The target is a bacterial Defence against restriction A C-terminal domain-containing protein.

Target sequence: MLKFAIKNAYYGGKTIGYLYYDEHREEYEIEVPKTVKSYEAPPIISDFIKKSQYRVGKEWSYRWVSQRVTPPERQNIGQILKANQMTEYDAFQFLVKNEGRSCQDECYIEKVEG

Starting minibinder sequence: QNLIEIVLVKELKKIKILLKSYIDKHDFKDQKQKSQLEVVYSFIDKKIQRVKDLFKNYGDEPLTIKEAGGILYNLISEIQSIINQ

Folding the sequences together gives this model.
Amino acid sequence: MLKFAIKNAYYGGKTIGYLYYDEHREEYEIEVPKTVKSYEAPPIISDFIKKSQYRVGKEWSYRWVSQRVTPPERQNIGQILKANQMTEYDAFQFLVKNEGRSCQDECYIEKVEG
Amino acid sequence: QNLIEIVLVKELKKIKILLKSYIDKHDFKDQKQKSQLEVVYSFIDKKIQRVKDLFKNYGDEPLTIKEAGGILYNLISEIQSIINQ
Repeated sequence: MLKFAIKNAYYGGKTIGYLYYDEHREEYEIEVPKTVKSYEAPPIISDFIKKSQYRVGKEWSYRWVSQRVTPPERQNIGQILKANQMTEYDAFQFLVKNEGRSCQDECYIEKVEG
Repeated sequence: QNLIEIVLVKELKKIKILLKSYIDKHDFKDQKQKSQLEVVYSFIDKKIQRVKDLFKNYGDEPLTIKEAGGILYNLISEIQSIINQ
């Protein structure tokens, strides 16, 4: 189980959640500290907070990850893989390689060691 | 020149101008709200540059129409959320 802090650059890199990745199952989960306000969180996570839900299950966590990586269906995916020195598609590799950054918001991820 | 890039950059620039006008003209009772909007404003040029870099580096269609619309929607939603808090 790998753990990442989800941070928001709009708020000086404040940690607004934790992304967990199960390497064996290739599944994600997101936990949100109860002190985080919905306006501090990116889409999907902010919607959960608005419903007073601070745990994002595997389906919506995967959707949050998928929105920040190149989709496997992209027409030029072979060129993108080659440019990133990848032999096969792996959303988790794209996520880590780009630090979870996206044009959709100003959030990023940082590995939590320990 | 990719049409998605042209429209997206144009709309981001429009949002930048409108947000600056709002920040400069609105009488803020809560300076935290003003500061939050100023931070969002400061990131719009970086977002524009990231969009341009995507189209420069990845050739045809690094963003779909849906993804481009999402970028605009999310930015507008963040601004509205700050204004309405």

All structures and changes in binding described here are computed predictions, not laboratory measurements.

## Variant P62Y

The replacement P62Y lies in binder helix 3, where the proline makes a backbone hydrogen bond to target R74. Predicted binding is essentially unchanged, and the starting design is retained. Y62 makes the same bond, which plausibly needs no particular side chain. Binder R50 gains contacts with target S102 and C103, to no evident benefit.

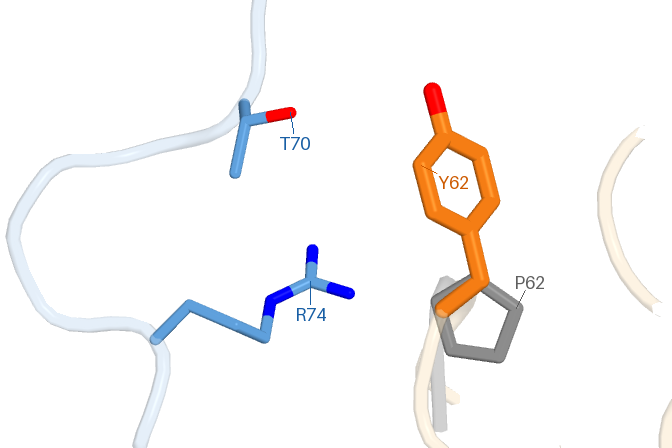
P62Y near target T70 and R74, with the old side chain gray, the new one orange and target residues blue. In every panel, a dashed line is a polar contact in that particular model; the discussion ignores those that don't recur across predictions.

## Variant Q36W

In binder helix 2, Q36W puts tryptophan in place of a glutamine that rests against target Y11. The replacement is computed to be unfavorable and is dropped. The variant cannot be placed reliably on the target, so poor accommodation of the bulky ring is only a possible explanation.

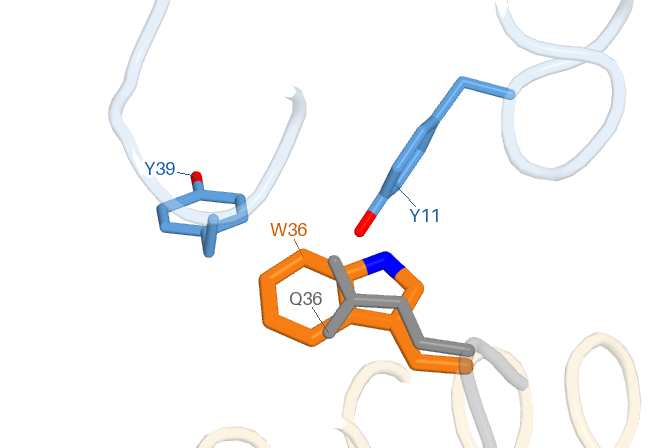
Q36W beside target Y11 and Y39.

## Variant I71L

I71L alters a helix 3 residue that contacts target C103 and Q104 and makes a backbone hydrogen bond to Q104. Leucine comes out behind in the prediction, and I71 stays. No dependable model of the complex emerges. Because the two side chains are isomers, the position of the branch may matter here.

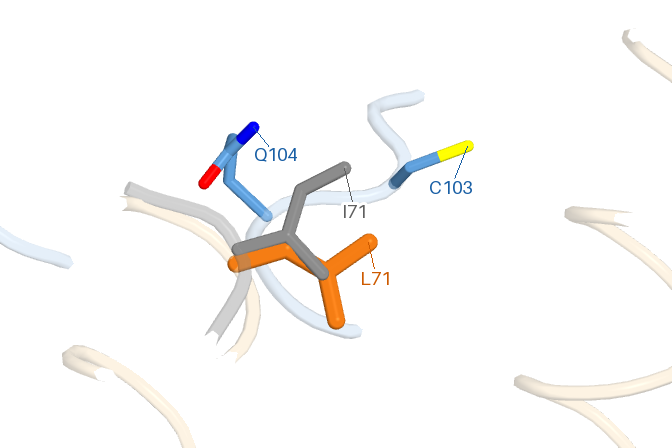
I71L beside target C103 and Q104.

## Variant S77Y

Binder S77, in helix 3, has no consistent target contact before the replacement S77Y. The variant is computed to be favorable and becomes the best design so far. Y77 lies against target P43 and S46 and hydrogen-bonds to D47, while binder E67 gains contact with target P71. Tyrosine probably spans a gap that serine cannot, supplying both a packing surface and a polar tip.

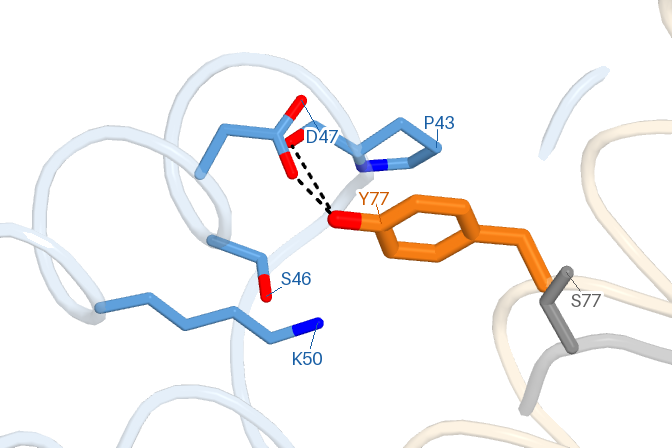
S77Y with target P43, S46, D47 and K50.

## Variant F43E

F43E introduces a carboxylate into helix 2, where the phenylalanine sits against target A9, Y10 and E106. The prediction puts it far behind the best design so far, so F43 is kept. The binding arrangement is too uncertain to interpret, but losing the ring and placing a negative charge near target E106 could both contribute.

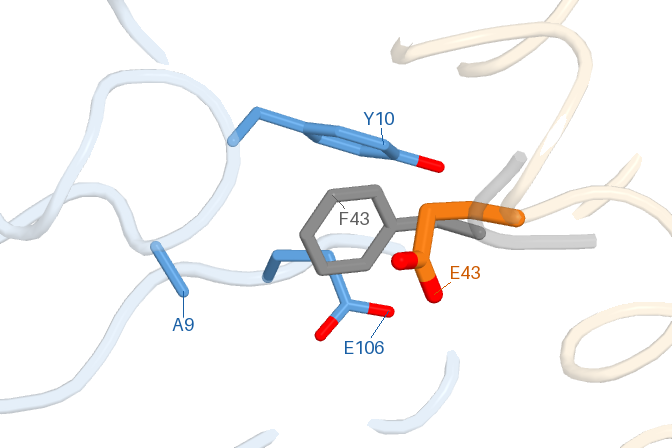
F43E with target A9, Y10 and E106.

## Variant E78Q

In helix 3, E78Q neutralizes a glutamate that touches and hydrogen-bonds to target Y10. This variant comes out far ahead in the prediction and is carried forward with S77Y. Q78 stays against target Y10 and hydrogen-bonds to Y11 and the backbone of Y39. Binder K47 and Y77 gain hydrogen bonds to target Y10 and S46, respectively, although some other contacts lapse. An amide can donate hydrogen bonds as well as accept them, which likely suits this site better than a carboxylate.

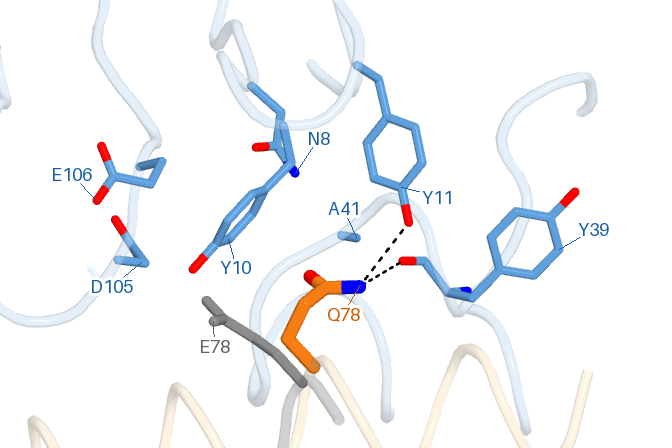
E78Q among target residues including Y10, Y11, Y39, D105 and E106.

## Variant Y77T

Y77T shortens the helix 3 side chain that packs against target P43 and S46 and hydrogen-bonds to S46, D47 and the P43 backbone. It is computed to be strongly unfavorable, and tyrosine remains. Like the original serine, threonine makes no persistent target contact, supporting the inference that this position needs reach.

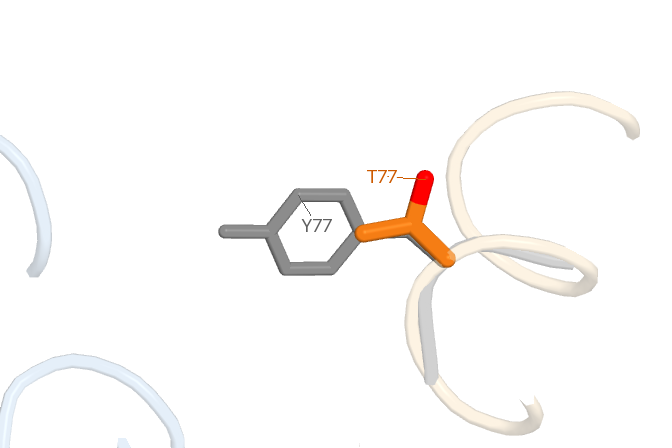
Y77T, with the old binder superimposed on the new pose.

## Variant S81M

Further along helix 3, S81M lengthens a residue that touches target Y39. The variant comes out about level in the prediction and is not adopted. M81 reaches target S38 and K50 as well as Y39, so a broader contact does not necessarily improve predicted binding.

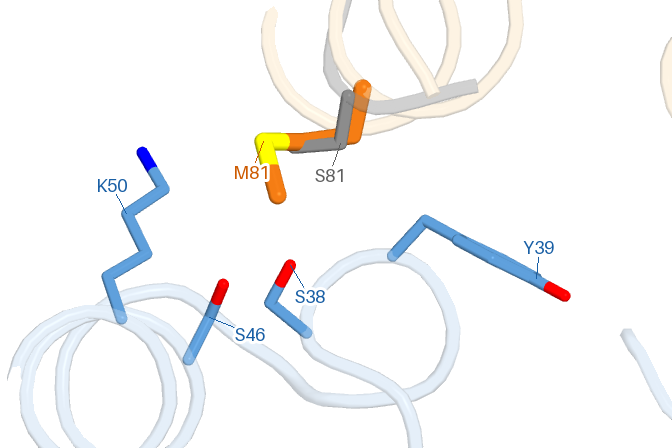
S81M with target S38, Y39, S46 and K50.

## Variant E67Y

E67Y replaces a helix 3 glutamate that forms a salt bridge with target R74 and a backbone hydrogen bond to target Q104. The change is computed to be unfavorable and is set aside. Y67 only grazes target V69, P71, C103 and Q104, which probably fails to compensate for the lost charge pair.

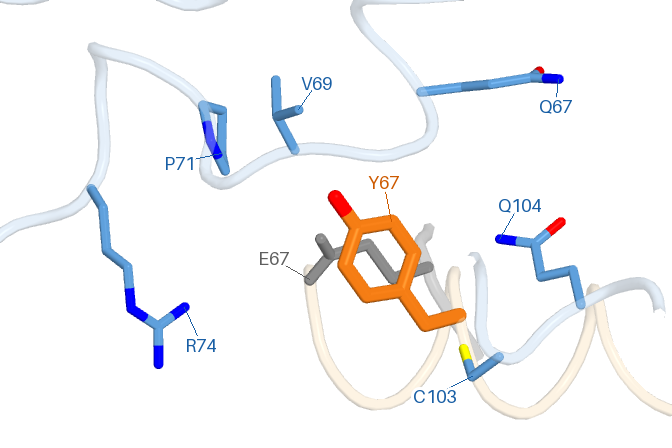
E67Y among target residues including V69, P71, R74, C103 and Q104.

## Variant L63S

L63S places a small polar residue early in helix 3, where leucine has no regular partner on the target. Serine comes out ahead in the prediction and joins S77Y and E78Q in the best design so far. S63 contacts target P71, while binder R50 gains contacts with target C103 and binder Y58 with target R74. Binder E67 and I71 lose their backbone hydrogen bonds to target Q104, and binder F43 leaves target A9. The smaller side chain may let the binder settle differently, though these mixed changes establish no single cause.

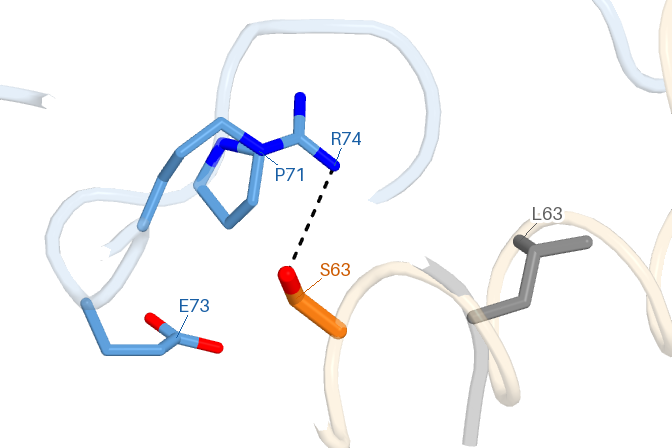
L63S near target P71, E73 and R74, with the old binder superimposed on the new pose.

## Variant I71M

I71M puts an unbranched side chain in helix 3, where isoleucine meets target C103 and Q104. The variant falls behind in the prediction and is discarded. Methionine touches the same residues, so the contacts do not explain the loss. Together with I71L, the result suggests a preference for the compact, beta-branched shape of isoleucine.

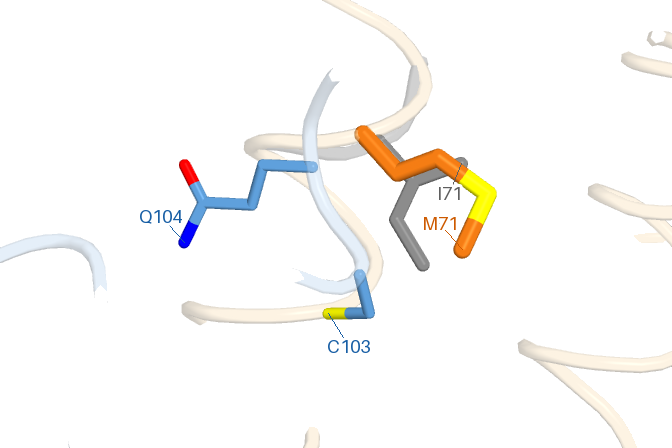
I71M beside target C103 and Q104.

## Variant F43M

F43M exchanges the helix 2 ring, now against target Y10 and E106, for a flexible hydrophobic chain. The computed effect is strongly unfavorable, and F43 stays. M43 keeps both partners, but binder Q36 loses its contact with target Y11, binder K47 its hydrogen bond to target Y10, and binder E61 its salt bridge with target R74. The flat ring may help hold the wider interface in position.

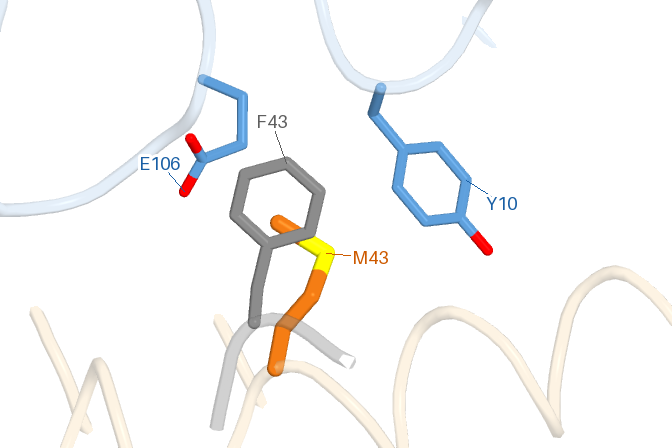
F43M beside target Y10 and E106.

## Variant F43K

F43K brings a positive charge to the same site, where phenylalanine contacts target Y10 and E106. Lysine comes out far behind in the prediction and is not kept. K43 forms a salt bridge with target E106 but does not pack against Y10, and binder K47 loses its bonds to both. With acidic, hydrophobic and basic replacements all disfavored, loss of aromatic packing is the likeliest common cause.

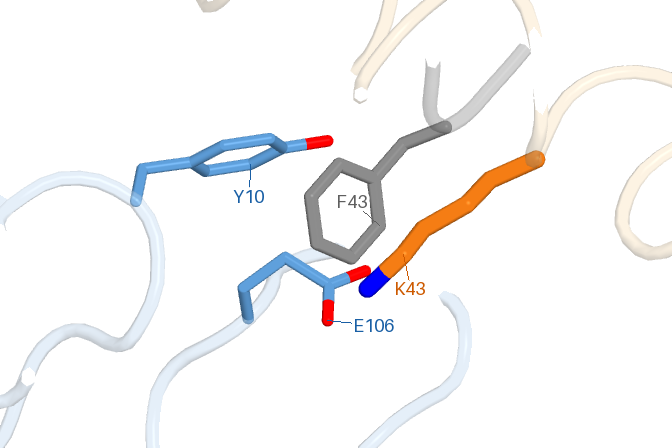
F43K beside target Y10 and E106.

## Variant E67W

In helix 3, E67W substitutes tryptophan for the glutamate paired with target R74. It is computed to be unfavorable, leaving E67 in place. W67 lies against target V69, T70, P71 and C103, but the salt bridge is gone. As with tyrosine, an aromatic surface seems a poor exchange for a complementary charge.

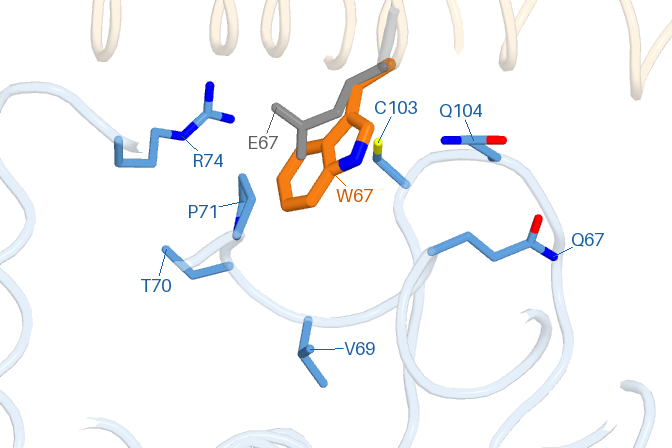
E67W among target residues including V69, T70, P71, R74 and C103.

## Variant Y58N

Y58N removes a helix 2 ring that rests on target R74. In the prediction the variant lands far behind the best design so far, and Y58 is retained. Asparagine makes only marginal contact with R74, suggesting that the arginine is better matched by a broad aromatic face.

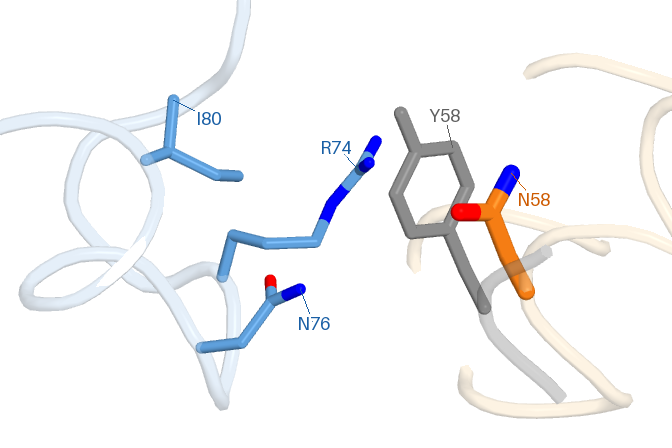
Y58N with target R74, N76 and I80.

## Variant L54P

L54P introduces proline into helix 2 at a leucine that contacts target C103. The replacement is computed to be strongly unfavorable and is rejected. P54 has no stable target contact, and nearby interactions rearrange, with binder Y58 leaving target R74. Proline lacks a backbone amide hydrogen, so it may distort the helix as well as remove the leucine's packing.

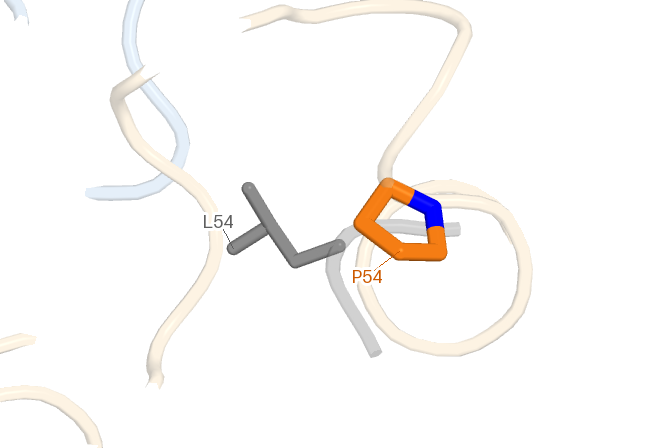
L54P, with the old binder superimposed on the new pose.

## Final design and target preferences

The best design overall combines L63S, S77Y and E78Q. It comes out far ahead of the starting design in the prediction, and its interface is modelled with confidence.

Final sequence: QNLIEIVLVKELKKIKILLKSYIDKHDFKDQKQKSQLEVVYSFIDKKIQRVKDLFKNYGDEPSTIKEAGGILYNLIYQIQSIINQ

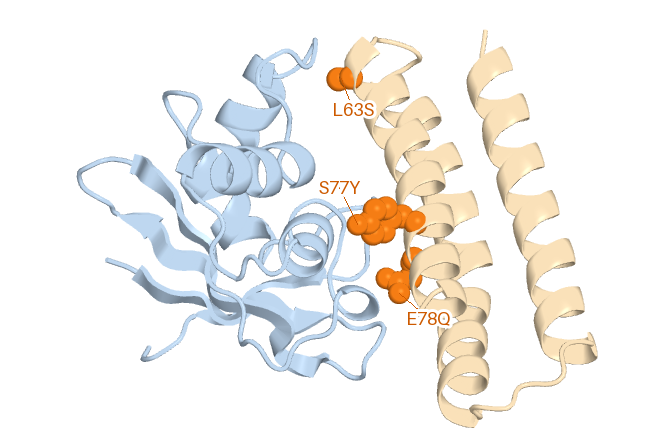
The final complex, with the target pale blue, the binder pale orange and side chains that differ from the start as orange spheres.

The predictions favor a binder that engages this target mainly through helices 2 and 3. Around target Y10 and Y11, they favor an aromatic ring at binder position 43 and a neutral amide at 78. Position 77 is best served by tyrosine, which reaches target P43, S46 and D47. Target R74 is matched by an acid at binder position 67 and a ring at 58, with a small serine at 63 beside target P71. Binder I71 and L54 cover target C103. Binder K47 and R50 pair with target E106 in the model, although neither position was varied.

The predictions disfavor removing the rings at binder positions 43, 58 and 77, trading the charge at 67 for aromatic bulk, reshaping I71, and introducing tryptophan at 36 or proline at 54. The larger side chains tried at 62 and 81 bring no clear predicted gain.